The target is a thioesterase domain-containing protein from Coemansia, or possibly one domain of it: MASFQMISRDPARMRTTYGYKVDGHEVSRGCLDMEWISAVVRNTTLSMASPTMHGLETVTLSVNTVQPILVGTAVLIECQLLQQATTLKAQVVIRNANLPHTIYATGTHIMAFRGTAARL

The starting binder is a 90-residue miniprotein: EDEDEDEDEDEERYPMTITISFRIRRRARREFRRIVEEFEESIRSISPGFSARQTSPDIAHVRIEFPGAGVKNQERYFKKALRIVDRLIQ

Co-folded model of the target and the binder:
Amino acid sequence: MASFQMISRDPARMRTTYGYKVDGHEVSRGCLDMEWISAVVRNTTLSMASPTMHGLETVTLSVNTVQPILVGTAVLIECQLLQQATTLKAQVVIRNANLPHTIYATGTHIMAFRGTAARL
Amino acid sequence: EDEDEDEDEDEERYPMTITISFRIRRRARREFRRIVEEFEESIRSISPGFSARQTSPDIAHVRIEFPGAGVKNQERYFKKALRIVDRLIQ
């Protein structure tokens, strides 16, 4: 099942949205586990922040879970990159694809290039 | 601009911090402290800055701090920390 895919990208607003339908491989007790949720928050925002350059490091990763994501759920993973002076900050919202007011998790990812991170 | 030849930047790295806030399952609420204490023992050599706090009967926060690390080690620590957290909330 090709369930994880980019649905839209708006480089002018520094936003990217992915779609994903939860399958049984990434679940614990019928719900997406925290390893998957946190890895997605980290990796999608790293990829967005440095598509052509490598060397970004995670400084802070914060994930807030609101409610479990059951197998079979179609979700949207909405990533927003915000640029700050010496760091990059990304925000992520994971919501139901069909019920847009249903929020499953939010995340914040603060990143810095190697060398810049030593100053934080 | 060729300050990349300064070879001590990797050695002066600051810690990476991971924070996870989650709802404790109803059946795990009584076991939270036992699981945390057991887990703190098992991860002391992996993550020196681990803490787990229960702020209400059903809400917990986990913080994991690592010594400064390069990108490769950061990925490894990230995966290890998340597996530890998943065991805590199960």

The site combines a target strand, running through Val59, Leu61 and Val63, with a helix bearing Met34, Glu35, Ser38 and Arg42. The binder's first strand pairs with that strand through the backbones of Thr17, Thr19 and Ser21, while its second helix lies against the target helix. All structures and outcomes below are model predictions that no experiment has verified.

## Candidate 1

The changes are Phe22→Trp/Gln74→Glu. On the binder's strand, Phe22 grazes target Thr65; on its helix, Gln74 lightly touches target Arg42 and Thr58.

The modelled interaction gets weaker, and the starting design remains the current lead. The binder cannot be placed with confidence, so neither the larger ring nor the added charge can be singled out.

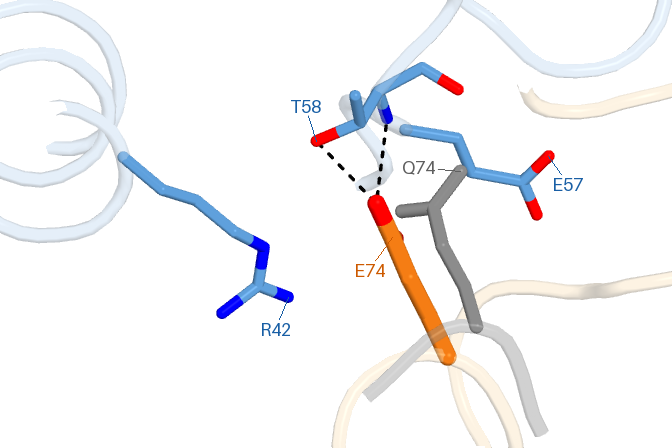
Gln74→Glu near target Arg42, Glu57 and Thr58, with the old side chain gray, the new one orange and target residues blue. Only one of the repeated predictions is pictured each time, with dashes for its possible hydrogen bonds; only those that persist from model to model count as bonds in the text.

## Candidate 2

Arg23→Asn/Arg83→Gln removes two positive charges. The binder's strand residue Arg23 brushes target Thr65, and its helix residue Arg83 brushes target Glu35.

The pair is predicted to be tolerated but is not kept. Asn23 still skims Thr65, Gln83 has no lasting contact, and binder Asp86 loses a hydrogen bond to the backbone of target Met34. Both arginines seem peripheral.

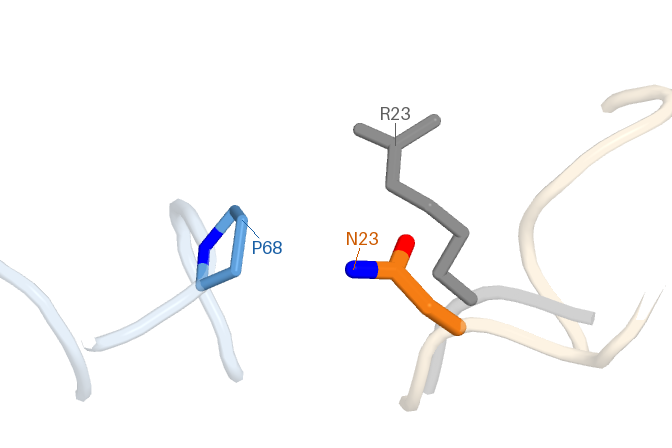
Arg23→Asn near target Pro68, with the old binder laid onto the new pose.

## Candidate 3

Ser21→Thr adds a methyl group to a binder residue that hydrogen-bonds with target Val63 and Thr65 and rests against Asn64.

This change is expected to enhance affinity, and it enters the current lead. Thr21 keeps the same contacts, while binder Thr19 switches from packing against target Ser62 to hydrogen-bonding with it. Branched threonine favors strand geometry, which may steady the pairing.

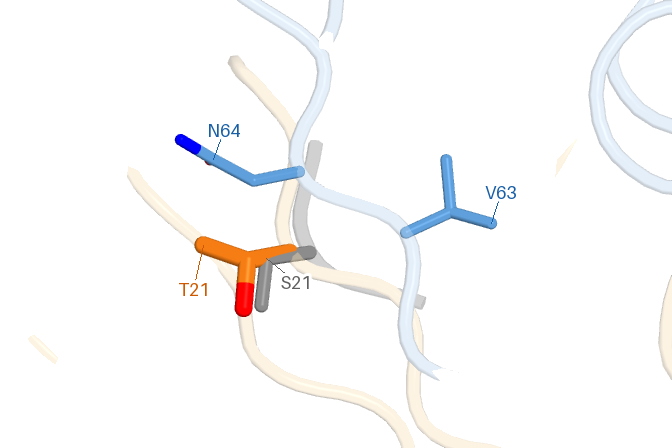
Ser21→Thr beside target Val63 and Asn64.

## Candidate 4

Arg13→Glu/Ile89→Ala alters two binder loops. In the current lead, Arg13 has no stable partner, while Ile89 lies against target Thr65 and makes a backbone hydrogen bond to target Arg29.

The modelled interaction gets stronger, and both changes are carried forward. Glu13 forms a salt bridge with target Arg114, and Ala89 settles against target Met34. Charge complementarity and a better fit near the binder's end are both plausible, but their contributions cannot be separated.

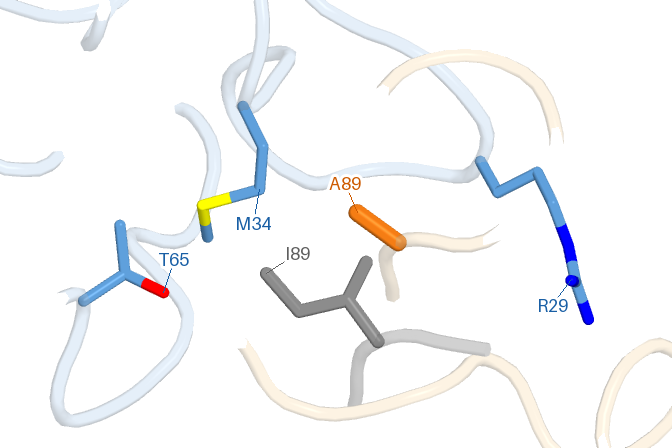
Ile89→Ala with target Arg29, Met34 and Thr65.

## Candidate 5

Next comes His61→Gln/Leu82→Met/Asp86→Asn. His61, on the binder's third strand, makes no regular contact. Helix residues Leu82 and Asp86 both press against target Glu35, with Asp86 bringing like charges together.

The combination is predicted to be advantageous and becomes the current lead. Met82 reaches target Glu35 and Ser38, Asn86 hydrogen-bonds to Glu35, and binder Lys79 gains a salt bridge with it. Gln61 stays out of contact. Replacing repulsion with a hydrogen bond probably helps, although no change is isolated.

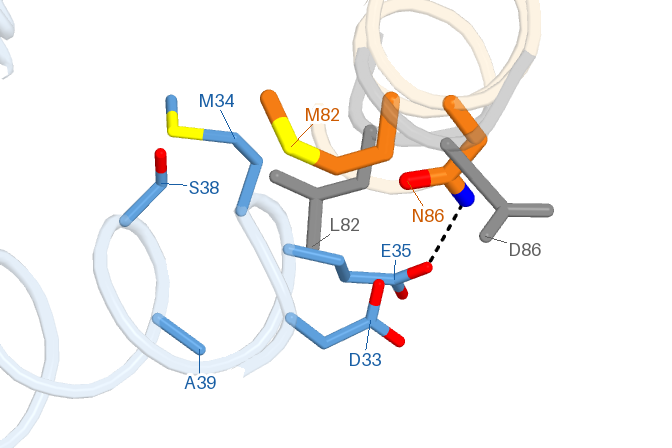
Leu82→Met and Asp86→Asn beside target Asp33, Met34, Glu35, Ser38 and Ala39.

## Candidate 6

Val71→Thr puts a hydroxyl group on a binder helix residue that sits against target Gly55.

By the score, this candidate is level with the current lead, which stays. Thr71 hydrogen-bonds to target Glu57 instead, perhaps trading one modest contact for another.

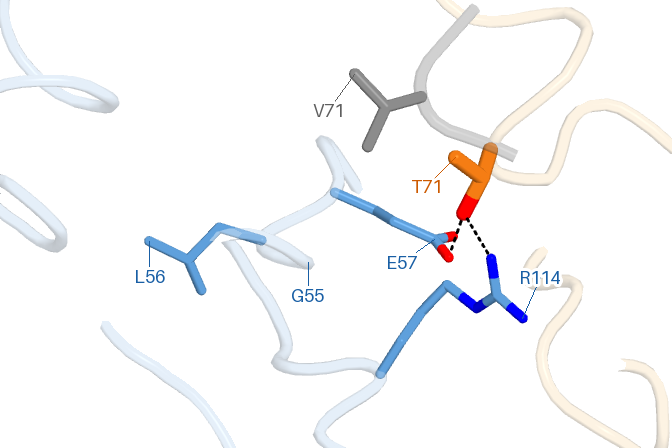
Val71→Thr with target Gly55, Leu56, Glu57 and Arg114.

## Candidate 7

Tyr14→Met/Thr19→Phe/Ile20→Gln changes the binder's first strand and the loop before it. Tyr14 lies against target Val59, Ala112 and Ala117. Thr19 pairs with target Leu61 and Val63 and touches Ser62, while Ile20 contacts Val63.

Affinity is expected to fall sharply, and the set is rejected. The binder adopts a different pose in which none of the new residues holds a contact. Losing an aromatic anchor and two branched strand residues together may undo the pairing.

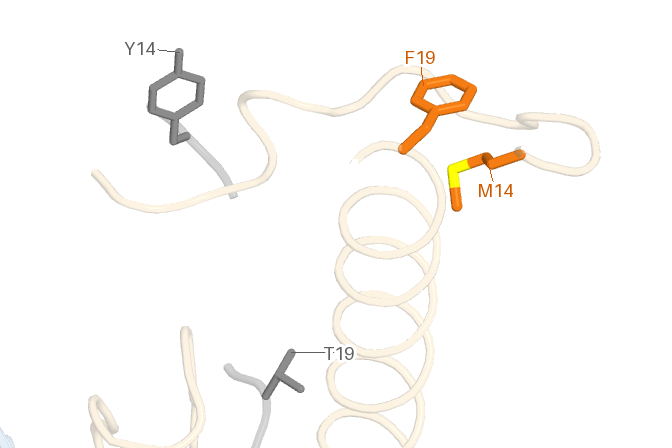
Tyr14→Met and Thr19→Phe, with the old binder laid onto the new pose.

## Candidate 8

The changes are Glu12→Asp/Gln74→Tyr. The binder's Glu12 shares a backbone hydrogen bond with target Gly115. Its Gln74 now nestles against target Glu57 and Thr58, hydrogen-bonding to the Thr58 backbone.

This pair is predicted to be severely damaging and is dropped. Asp12 loses contact, Tyr74 only grazes target Arg42, and binder Tyr14 leaves target Ala112 and meets Glu57. A bulky ring may fit poorly where glutamine reaches the backbone, though Asp12 could contribute.

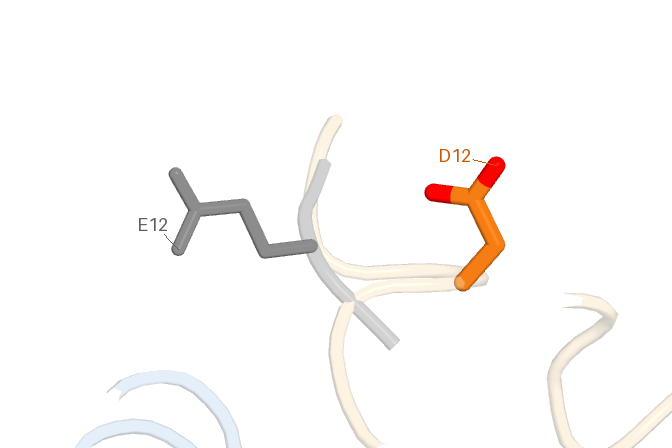
Glu12→Asp, with the old binder laid onto the new pose.

## Candidate 9

Ala69→Lys/Val71→Thr joins a binder loop change to the earlier threonine. Ala69 skims target Glu57, and Val71 contacts target Gly55.

The candidate is inferior by the score and is set aside. Neither new residue keeps a contact, and binder Lys79 loses its salt bridge to target Glu35. Since Thr71 alone is neutral, Lys69 or the combination is the likely cause. A nearby acid does not guarantee a salt bridge.

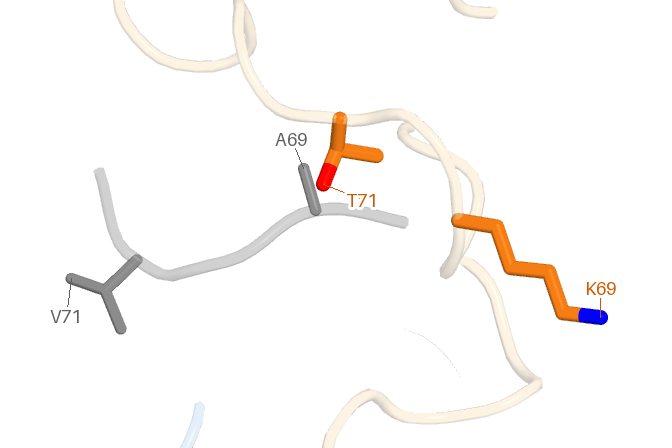
Ala69→Lys and Val71→Thr, with the old binder laid onto the new pose.

## Candidate 10

Glu12→Lys reverses the charge of the binder residue whose backbone bonds to target Gly115.

The modelled interaction is about as strong as before, and the current lead stands. Lys12 has no persistent contact, so that bond appears dispensable. This points indirectly toward Tyr74 in candidate 8.

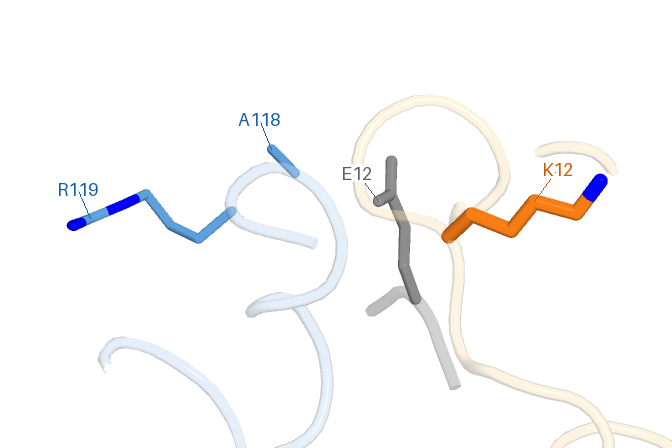
Glu12→Lys near target Ala118 and Arg119.

## Candidate 11

Glu12→Lys/Glu13→Leu replaces two neighboring binder acids: Glu12, bonded to target Gly115, and Glu13, which leans on target Arg114 and forms a salt bridge with it.

No clear change in affinity is expected, and neither change is adopted. Lys12 brushes target Arg114 and Ala117, while Leu13 still packs against Arg114. The salt bridge seems optional, perhaps because leucine can cover arginine's hydrocarbon stem.

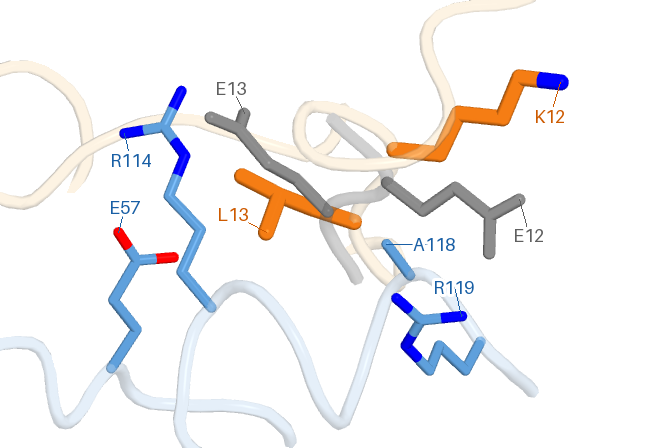
Glu12→Lys and Glu13→Leu with target Glu57, Arg114, Ala118 and Arg119.

## Candidate 12

Glu75→Arg reverses a charge on the binder's helix, where Glu75 forms a salt bridge with target Arg42.

The reversal is predicted to be damaging, so Glu75 stays. Arg75 finds no partner and the pose shifts, pulling binder Tyr14 off target Val59 and Ala112, and binder Phe22 off target Met34. Turning attraction into repulsion near Arg42 is the likely reason.

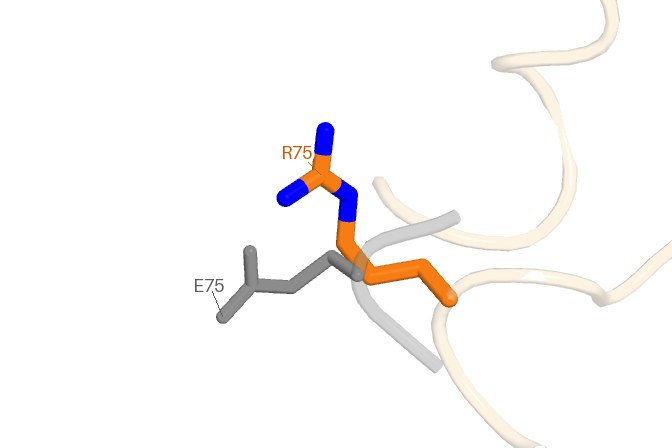
Glu75→Arg, with the old binder laid onto the new pose.

## Candidate 13

In Asp8→Phe/Met82→Ala, the binder's loop residue Asp8 has no consistent contact, whereas its Met82 lies across target Glu35 and Ser38.

The modelled interaction gets much weaker, and the pair is discarded. Phe8 makes no contact either, and Ala82 reaches only Glu35. Binder Lys79 and Asn86 lose their bonds to Glu35, with Asn86 turning toward target Asp33 and Met34. Lost bulk at position 82 probably unsettles the helix contact, although Phe8 cannot be excluded.

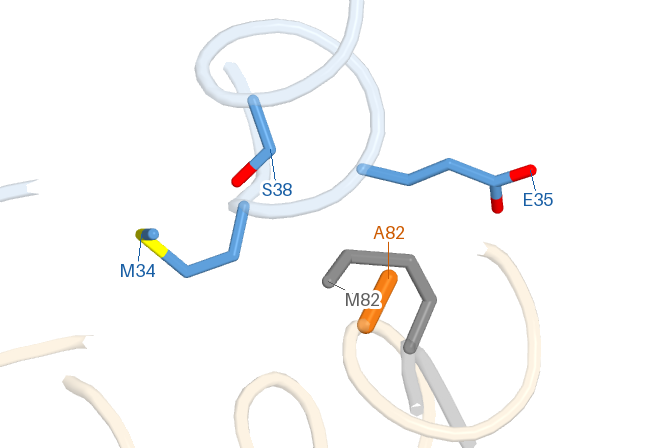
Met82→Ala beside target Met34, Glu35 and Ser38.

## Candidate 14

Ile18→Leu/Thr21→Asp/Arg23→Lys falls along the binder's first strand. Ile18 grazes target Leu61, Thr21 pairs with target Val63 and Thr65 beside Asn64, and Arg23 skims target Thr65 and Val66.

These changes are expected to reduce affinity and are not retained. Leu18 packs against Leu61, Asp21 preserves the pairing and Lys23 still skims Thr65, but binder Lys79 loses its bridge to target Glu35. The local contacts do not explain the decline; aspartate's poor strand preference may contribute.

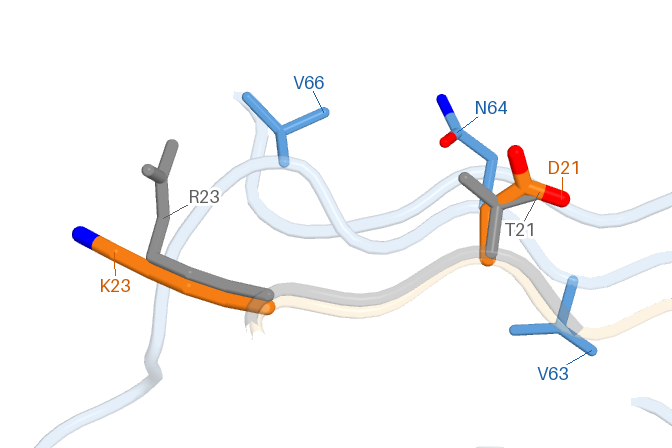
Thr21→Asp and Arg23→Lys near target Val63, Asn64 and Val66.

## Candidate 15

Glu11→Gln/Glu13→Asp alters the binder loop, where Glu11 has no steady partner and Glu13 engages target Arg114.

Both together are predicted to be tolerated, leaving the current lead in place. Gln11 remains free, and Asp13 keeps the packing and salt bridge, suggesting that either acid can reach Arg114.

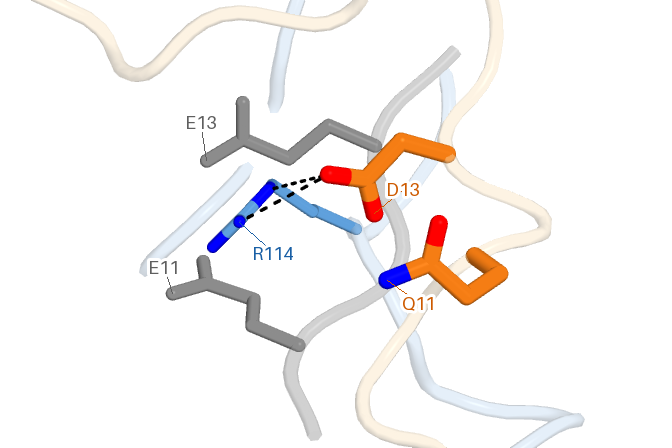
Glu11→Gln and Glu13→Asp near target Arg114.

## Candidate 16

Val71→His places a ring at the binder position that touches target Gly55.

The result is neither superior nor inferior by the score, so Val71 stays. His71 rests against target Arg114 instead. Together with the threonine result, this suggests a permissive position with several possible partners.

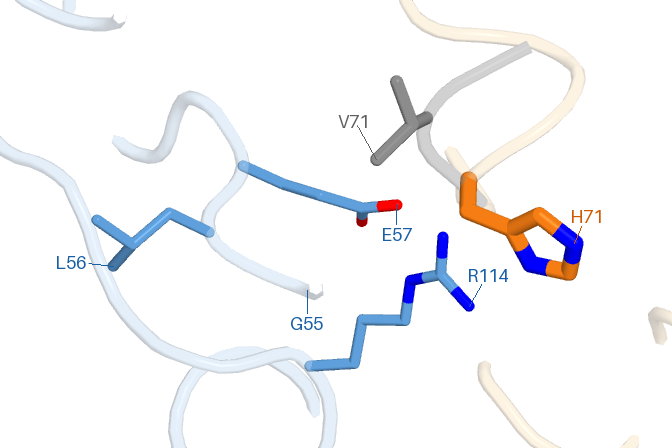
Val71→His with target Gly55, Leu56, Glu57 and Arg114.

## What the target wants

The best design is candidate 5, which carries Arg13→Glu/Ser21→Thr/His61→Gln/Leu82→Met/Asp86→Asn/Ile89→Ala. It is far superior to the start by the score, and its interface is predicted with confidence.

Its sequence is: EDEDEDEDEDEEEYPMTITITFRIRRRARREFRRIVEEFEESIRSISPGFSARQTSPDIAQVRIEFPGAGVKNQERYFKKAMRIVNRLAQ

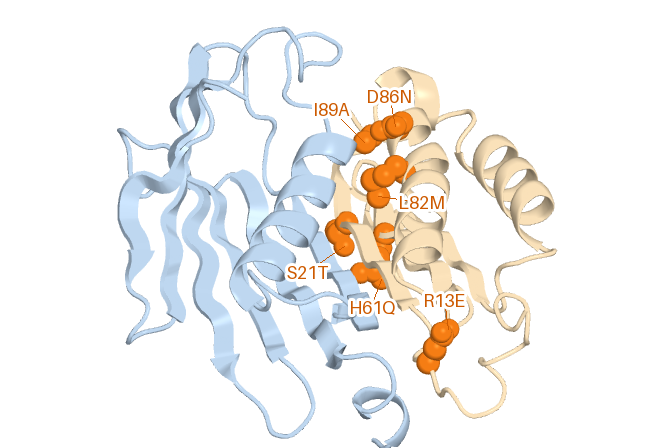
The whole final complex, with the target pale blue, the binder pale orange and side chains that differ from the start as orange spheres.

The predictions favor a binder strand that pairs with the target from Val59 to Thr65, using threonines at binder positions 17, 19 and 21. Nonpolar packing surrounds it: binder Tyr14 against target Val59, Ala112 and Ala117, and binder Phe22, Val85 and Ala89 against target Met34. Of these choices, only Thr21 is supported by a single change.

On the binder's helix, they favor an acid at 75 facing target Arg42, with Gln74 reaching the backbone of target Thr58 and Phe78 spanning the target's helix and strand. Target Glu35 appears best met by a long nonpolar side chain at 82, a neutral hydrogen-bond donor at 86 and a positive charge at 79. Binder positions 12, 13 and 71 allow more variety.

The clearest thing to avoid is a positive charge at binder position 75. Evidence from combined changes also argues against an acid at 86, a small residue at 82, tyrosine at 74, lysine at 69, and replacing Tyr14 together with the branched strand residues.